Designing an antibody against a Deinococcus GntR-type protein

The target is an HTH gntR-type domain-containing protein from Deinococcus, possibly a single domain of it: MLHLRVDPHSGIPIYLQILTTIKDAIEHGVLRQGDTLPTVRQLATEHRIAPNTVMKAYSELQREGLIESRPGVGTVIIAPSTTTRDLRVNSAIEHFRDAALRLRGLGVPRTTLQEVLSETYGTEEP

The starting antibody Fv has these heavy and light chains: VH: EVQLEESGGGLVTPGGSLRLSCAASGYNFSDYAMSWVRQTPEKRLEWVAFIFDPLGIESYPDTVKGRFTISRDDAKNTLYLQMSSLQSEDTAMYYCTRLDLDNHYYWGRGTTLTVSS VL: QAVVTQESALTTSPGETVTLTCRSSTGAVTQANNANWVQEKPDHLFTGLIGATNKRLAGVPVRFSGSLIGGKAALTITGAQTEDEAIYFCALRHEMRWVFGGGTKLTVL

Computed backbone of the complex, before any changes:
Amino acid sequence: MLHLRVDPHSGIPIYLQILTTIKDAIEHGVLRQGDTLPTVRQLATEHRIAPNTVMKAYSELQREGLIESRPGVGTVIIAPSTTTRDLRVNSAIEHFRDAALRLRGLGVPRTTLQEVLSETYGTEEP
Amino acid sequence: EVQLEESGGGLVTPGGSLRLSCAASGYNFSDYAMSWVRQTPEKRLEWVAFIFDPLGIESYPDTVKGRFTISRDDAKNTLYLQMSSLQSEDTAMYYCTRLDLDNHYYWGRGTTLTVSS
Amino acid sequence: QAVVTQESALTTSPGETVTLTCRSSTGAVTQANNANWVQEKPDHLFTGLIGATNKRLAGVPVRFSGSLIGGKAALTITGAQTEDEAIYFCALRHEMRWVFGGGTKLTVL
Repeated sequence: MLHLRVDPHSGIPIYLQILTTIKDAIEHGVLRQGDTLPTVRQLATEHRIAPNTVMKAYSELQREGLIESRPGVGTVIIAPSTTTRDLRVNSAIEHFRDAALRLRGLGVPRTTLQEVLSETYGTEEP
Repeated sequence: EVQLEESGGGLVTPGGSLRLSCAASGYNFSDYAMSWVRQTPEKRLEWVAFIFDPLGIESYPDTVKGRFTISRDDAKNTLYLQMSSLQSEDTAMYYCTRLDLDNHYYWGRGTTLTVSS
Repeated sequence: QAVVTQESALTTSPGETVTLTCRSSTGAVTQANNANWVQEKPDHLFTGLIGATNKRLAGVPVRFSGSLIGGKAALTITGAQTEDEAIYFCALRHEMRWVFGGGTKLTVL
């Protein structure tokens, strides 16, 4: 039973929150190909929002090829599983890159970064 | 490094409510998904709740059907499990886990819930 | 709904290679099931060893490896040691749900 958080007071349109959350969940690998989403009715009822708001988000996801409706199953994630894993790795690499750039900007030498990386992996994985 | 410590277990009568807590340290609490997993008296492991807070995503098995709610307080580095309408089959040792890329790598020591009349 | 099945017990000796398996009632185990392997030692000490089928947690000895074999997830211990005596659980992901197996008690004599 999957639940999505929505904040009606954030200033961001609710349909965009739903859309962005699902896209980001696919990128992070939290949602994967074959996973089912809540029905429009379930999500609308849970958050006390208009069904048309949820349908707007789901229609956009379907237009982008990320979900589809399957009879007897419900609304299913169809994003390719291999690209999902690659996106999670790429996101983590971007965060690592940003941290490394900040340390470089502070004058931290390359050898210090190499030492930290070696300590993180230890003897288990080169 | 990663440390997880559960608390709040105890004895509850059927139909009662209880909130479990999990104090987390040694990592950036807000960056990781977390789960609650229980071990029954029969020694079976059952997943009971999942949260990925950065995106506001939660998941539950049908067996806890709206009776359990996972939540977290980032200011206190604490994960919660609110349980209501407790039944005898909810008797178990409850563990919090920190997931690393959907992997149950880090576990606490557990806290015991007994539901008995 | 899915049932995850493991051997109830296995016995090995120090230096031997042993393989534990994890089967799903819904079909062959694939990378999509994100197989996890978790070790339980006395008393109630749980440690994750392997995730995403074959990704070892940093600090876990290299003798532990994960794979897919014949439609099952597998945990292989190459050169078992007496300290490896434990209960090993697998977990499989099914549509945002995690199903644990019954655990395999490994005895190292």

The site spans the target's N-terminal strand (Met1 to Leu4) and neighboring Arg5, the helix from Thr21 to His28, the loop from Gly29 to Thr36, Glu46, and a helix from Leu87 to Arg102. All structures and binding outcomes here are computed, with nothing measured. Numbering is sequential along each chain. Antibody residues are marked heavy or light, and unmarked residues are the target's.

1. What happens with tryptophan in place of heavy Asp102 and lysine in place of light Arg93? The aspartate forms a salt bridge with Arg32. The arginine packs against Arg32, hydrogen-bonds to Val30's backbone and pairs with Asp35. Predicted affinity is far lower. No reliable pose emerges, perhaps because both replacements disturb the polar network around this target loop.

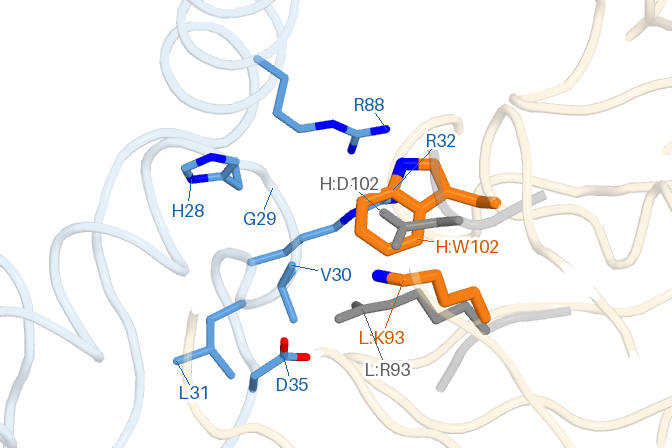
Heavy Trp102 and light Lys93 are overlaid on the earlier pose near Arg32 and Asp35, with old side chains gray, new ones orange and target residues blue. In every panel, a dashed line is a polar contact in that particular model; the text counts only contacts that most of the models share.

2. How does a candidate fare with lysine in place of heavy Leu101 and glycine in place of light Arg93? The leucine rests against Arg88, while the arginine holds the target loop. This is a much poorer predicted binder, with no dependable placement. Glycine cannot supply the side-chain contacts, and lysine may repel Arg88.

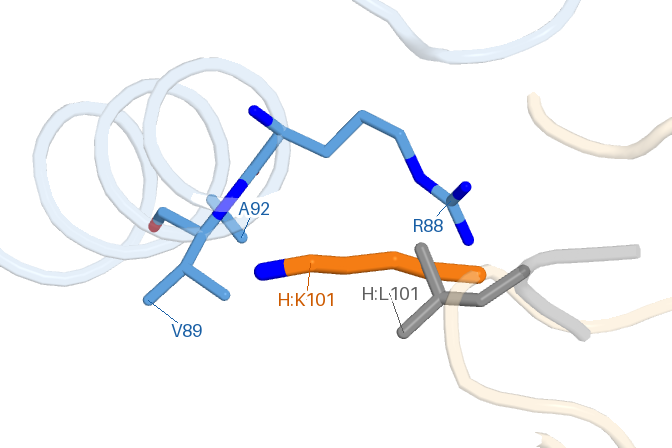
Heavy Lys101 is overlaid on the earlier pose near Arg88, Val89 and Ala92.

3. What about tryptophan in place of light Ala32 and tyrosine in place of light Arg93? The alanine only grazes Arg32, which the arginine also contacts. The pair is predicted to weaken binding greatly, and the pose is uncertain. Losing light Arg93 is common to these opening candidates, suggesting it matters, though it never changes alone.

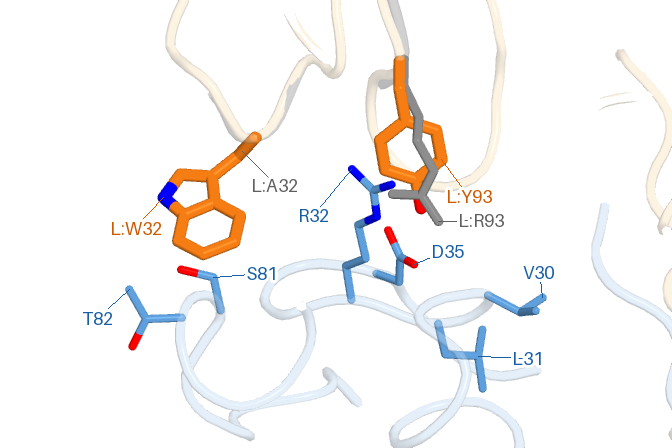
Light Tyr93 and Trp32 are overlaid on the earlier pose near Val30, Arg32 and Asp35.

4. What does tyrosine in place of heavy Glu58 do? This CDR-H2 position pairs backbone to backbone with His3. Predicted affinity increases, and the candidate becomes the running best. Tyrosine keeps the pairing, packs against His3 and hydrogen-bonds to Glu46. A ring with a hydroxyl probably suits this spot better than a negative charge near another acid.

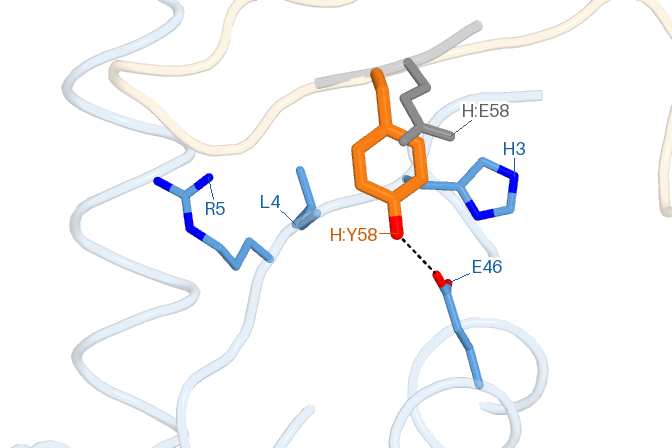
Tyrosine replaces heavy Glu58 beside His3, Arg5 and Glu46.

5. What follows from serine in place of heavy Asp53, alanine for heavy Ile57, phenylalanine for heavy Tyr58 and glycine for heavy Ser59? Respectively, these bridge to Arg5, pack on Thr21, Ala25 and Val30, engage His3 and Glu46, and brush the strand. The set is predicted to destabilize the complex severely. The pose shifts, the Arg5 and Glu46 bonds vanish, and alanine makes only glancing contact. New contacts with Asp24 and His28 apparently cannot compensate.

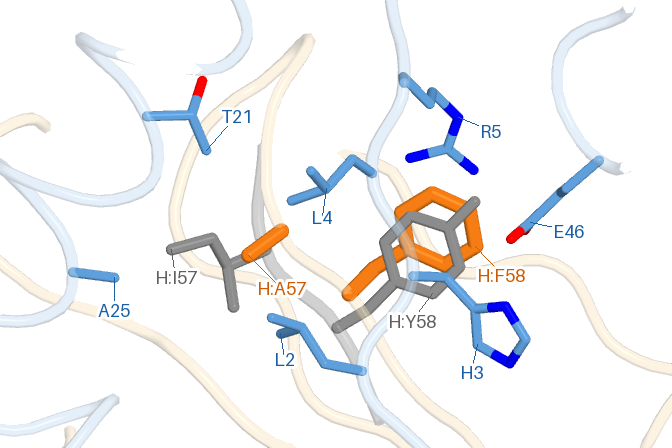
Heavy Phe58 and Ala57 appear with His3, Arg5, Thr21 and Ala25.

6. Suppose we put glutamate in place of heavy Asp53, asparagine for heavy Gly56, phenylalanine for heavy Leu101 and tyrosine for light Arg97: what then? The first two bond to Arg5, the leucine skims His28 and Arg32, and the arginine has no steady contact. Predicted affinity decreases sharply. Without a trustworthy pose, disruption around Arg5 is only a guess.

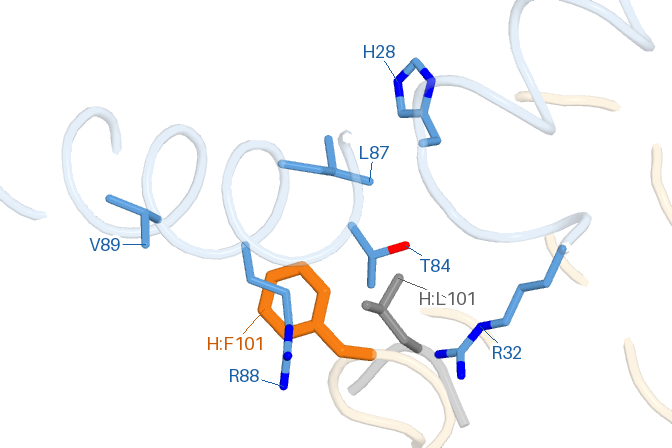
Heavy Phe101 is overlaid on the earlier pose near His28, Arg32 and Arg88.

7. How do glutamine in place of heavy Asp31 and tyrosine in place of heavy Phe52 perform? The aspartate makes no lasting contact, and the phenylalanine lies against Val30. The result is a better predicted binder, so both carry forward in the running best. Tyrosine retains the Val30 packing and glutamine just reaches His95, which does little to explain the gain.

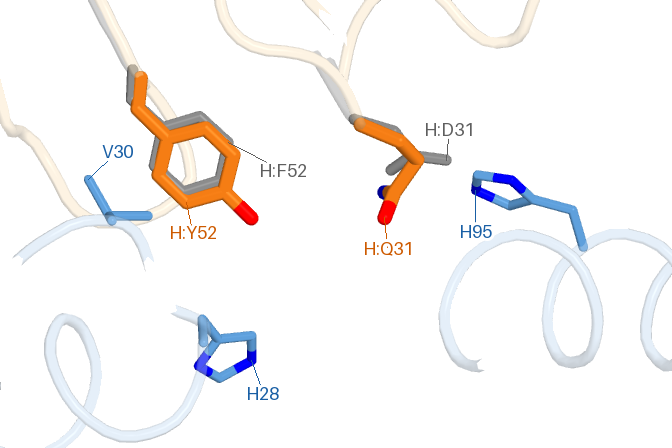
Heavy Tyr52 and Gln31 are shown with His28, Val30 and His95.

8. What comes of isoleucine in place of heavy Phe50, glutamine for heavy Tyr52, threonine for heavy Pro54 and asparagine for heavy Asp100? Both rings pack on Val30, while the others have no steady contact. Predicted affinity is much lower. Glutamine still meets Val30 and heavy Leu55 moves onto it, but heavy positions 50 and 57 lose it. Light Glu95 also releases Thr36. Aromatic rings may enclose the valine more effectively.

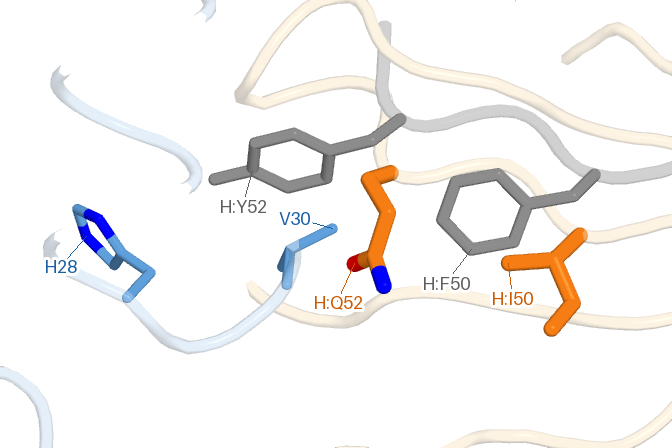
Heavy Gln52 and Ile50 are shown with His28 and Val30.

9. Does it matter if glutamate returns in place of heavy Tyr58? The tyrosine now packs on His3 and Arg5, alongside its backbone pairing. The reversal is predicted to weaken binding. Only the backbone bond survives, supporting the idea that the ring's packing is useful.

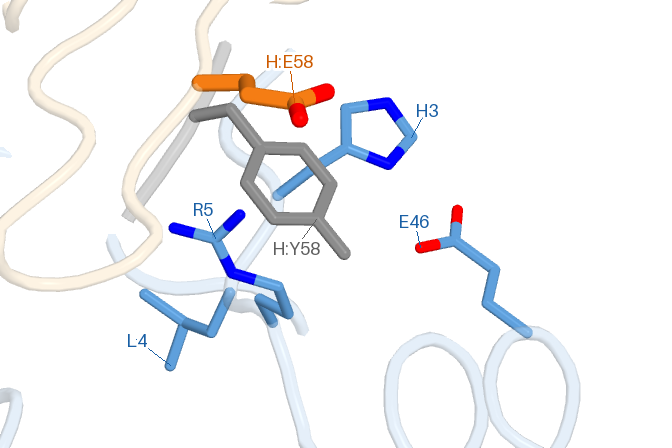
Glutamate replaces heavy Tyr58 beside His3, Arg5 and Glu46.

10. What is the effect of serine in place of heavy Gly56? The glycine's backbone hydrogen-bonds to that of Arg5. This candidate is a far poorer predicted binder. Serine keeps the bond and touches Arg5, but heavy Asp53 loses its own backbone bond to that residue. Glycine permits backbone shapes that other residues resist, and this loop may need one.

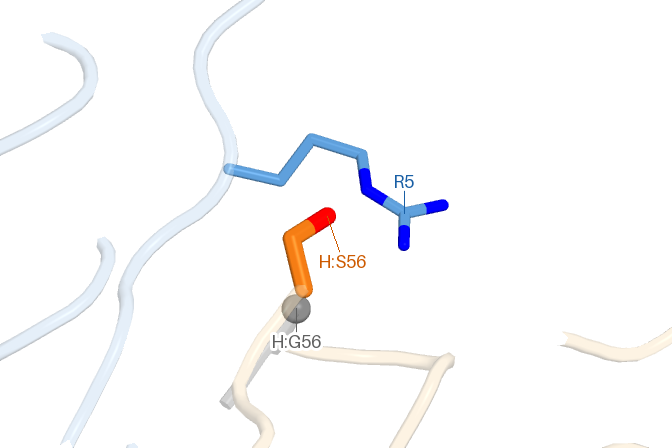
Serine replaces heavy Gly56 next to Arg5.

11. What happens in CDR-H1 with arginine in place of heavy Gln31 and tryptophan in place of heavy Tyr32? The glutamine brushes His95, and the tyrosine has no consistent partner. Predicted affinity is about unchanged, so the running best stays. Both newcomers reach Glu94, arginine through a salt bridge and tryptophan through packing. Repulsion from nearby Arg97 may offset this.

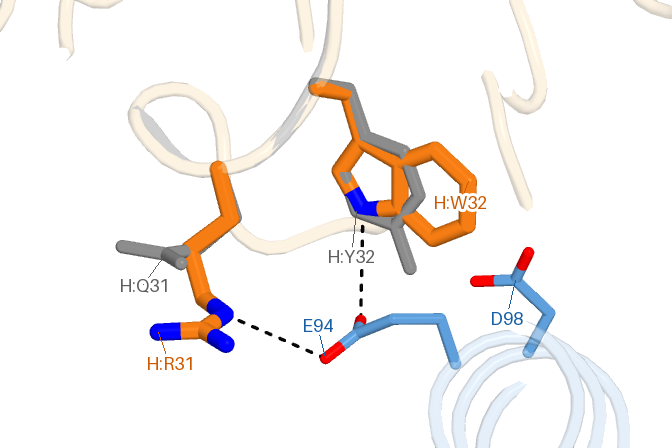
Heavy Trp32 and Arg31 appear near Glu94 and Asp98, with the old binder overlaid on the new pose.

12. What results from asparagine in place of heavy Tyr32, glutamate for heavy Gly56, glutamine for heavy Asp100 and tryptophan for light Asn34? The glycine bonds to Arg5 and the asparagine to Arg32, while the others lack steady contacts. These replacements are predicted to destabilize the complex greatly. Glutamate bridges to Arg5, but heavy Asp53 loses its bonds there. Tryptophan trades the Arg32 hydrogen bond for packing, and light Glu95 releases Thr36. As with serine, filling heavy position 56 may distort the loop.

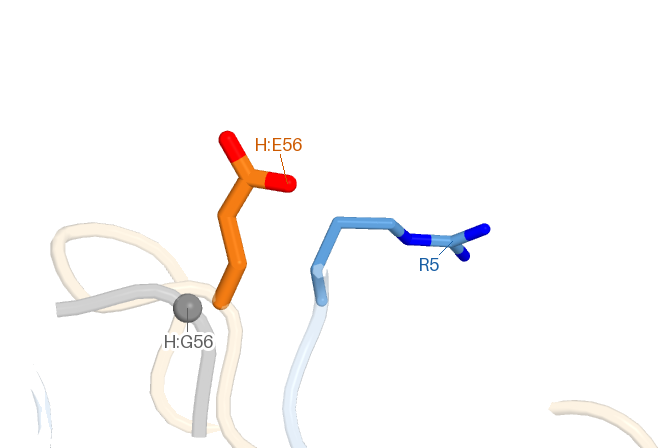
Glutamate replaces heavy Gly56 next to Arg5.

13. What if arginine in place of heavy Gln31 and tryptophan for heavy Tyr32 accompany glutamate for heavy Asp100 and asparagine for light Glu95? The old heavy residues at most graze His95, while light Glu95 hydrogen-bonds to Thr36. Predicted affinity is higher, and all four enter the running best. Heavy Glu100, longer than aspartate, hydrogen-bonds to Ser91 and His95. Heavy Arg31 pairs with Glu94, and heavy Trp32 now bonds to Asp98. Light Asn95 packs on Asp35 and bonds to Thr36's side chain and backbone. Since the CDR-H1 pair alone changes little, the gain probably depends on one or both added replacements.

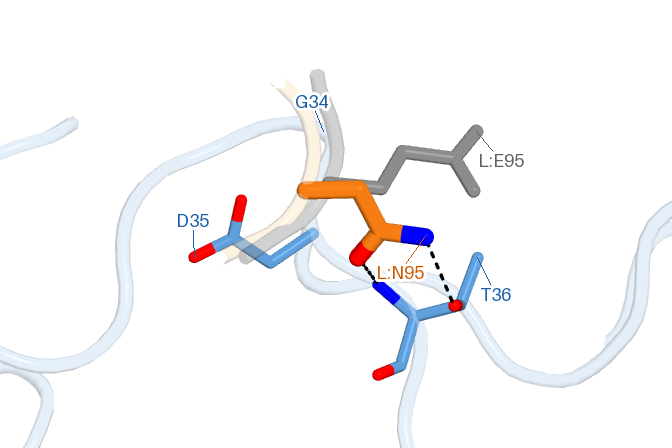
Asparagine replaces light Glu95 beside Gly34, Asp35 and Thr36.

14. How do glutamine in place of heavy Ala33 and isoleucine in place of light Met96 fare? The alanine has no steady contact, and the methionine packs on Leu2 and Leu31. Predicted affinity decreases. Isoleucine keeps both leucine contacts and glutamine skims Val30, but heavy Arg31 loses its Glu94 salt bridge. The larger glutamine may displace CDR-H1.

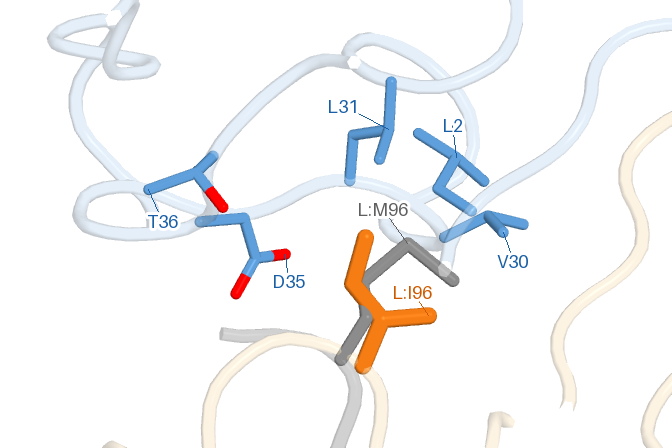
Isoleucine replaces light Met96 near Leu2, Val30 and Leu31.

15. What about lysine in place of heavy Pro54, asparagine for heavy Leu55, threonine for heavy Tyr58 and lysine for heavy Leu101? The proline has no steady partner. The others pack, respectively, on Asp24 and Ala25, on His3, and on Leu87 and Ser91. The candidate is a much poorer predicted binder. Its pose shifts, losing that packing and the Glu94 salt bridge. Asparagine's contact with Thr21 and heavy Lys101's backbone bond to Arg32 seem inadequate substitutes.

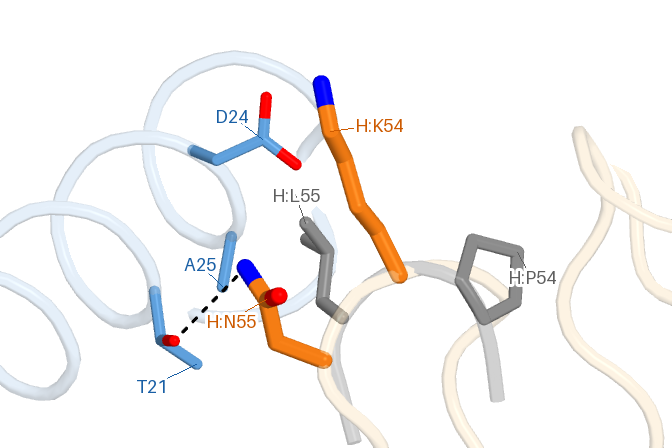
Heavy Asn55 and Lys54 appear with Thr21, Asp24 and Ala25.

16. What does isoleucine in place of light Met96 do alone? The methionine sits against Leu2 and Leu31. Predicted affinity holds roughly level, and the running best is retained. Isoleucine preserves both contacts and adds Asp35. Either hydrophobic residue seems to fit, which points to heavy Gln33 as the likelier trouble in candidate 14.

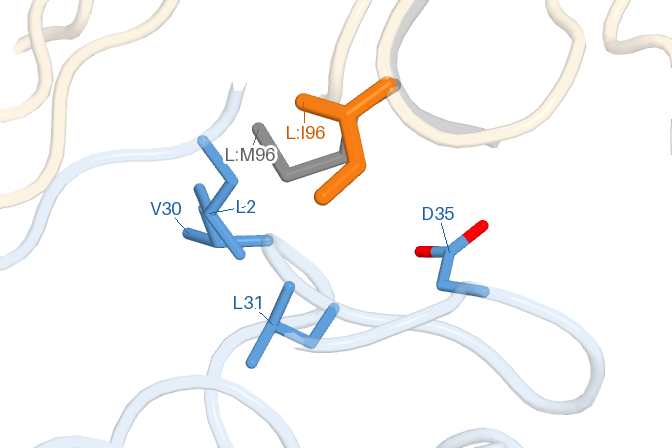
Light Ile96 is shown with Leu2, Leu31 and Asp35.

Candidate 13 is the best overall, a far better predicted binder than the start, with a moderately confident interface. It carries heavy Arg31, Trp32, Tyr52, Tyr58 and Glu100, plus light Asn95: VH: EVQLEESGGGLVTPGGSLRLSCAASGYNFSRWAMSWVRQTPEKRLEWVAFIYDPLGIYSYPDTVKGRFTISRDDAKNTLYLQMSSLQSEDTAMYYCTRLELDNHYYWGRGTTLTVSS VL: QAVVTQESALTTSPGETVTLTCRSSTGAVTQANNANWVQEKPDHLFTGLIGATNKRLAGVPVRFSGSLIGGKAALTITGAQTEDEAIYFCALRHNMRWVFGGGTKLTVL

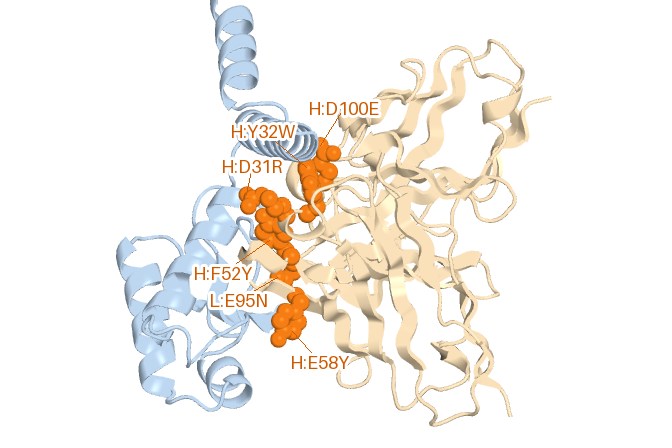
The final complex shows the target in pale blue, the binder in pale orange and the changed side chains as orange spheres.

Along the target's N-terminal stretch, the predictions favor backbone pairing from CDR-H2, with glycine at heavy 56, tyrosine at heavy 58 against His3, and aspartate at heavy 53 for Arg5. They also favor nonpolar cover from Thr21 to Val30, supplied by rings at heavy 50 and 52, heavy Leu55 and heavy Ile57. Light 96 accepts methionine or isoleucine against Leu2 and Leu31.

For Arg32, Asp35 and Thr36, the favored design keeps polar partners: heavy Asp102 and light Asn34, Arg93 and Asn95. It reaches the later helix through heavy Glu100, Leu101, Arg31 and Trp32, though the last two bring no predicted gain by themselves.

The clearest things to avoid are serine at heavy 56 and glutamate at heavy 58. Combined replacements also argue, less directly, against removing light Arg93, enlarging heavy Ala33 or making the packing residues polar. Extra contacts alone do not raise predicted affinity, especially when established bonds are lost.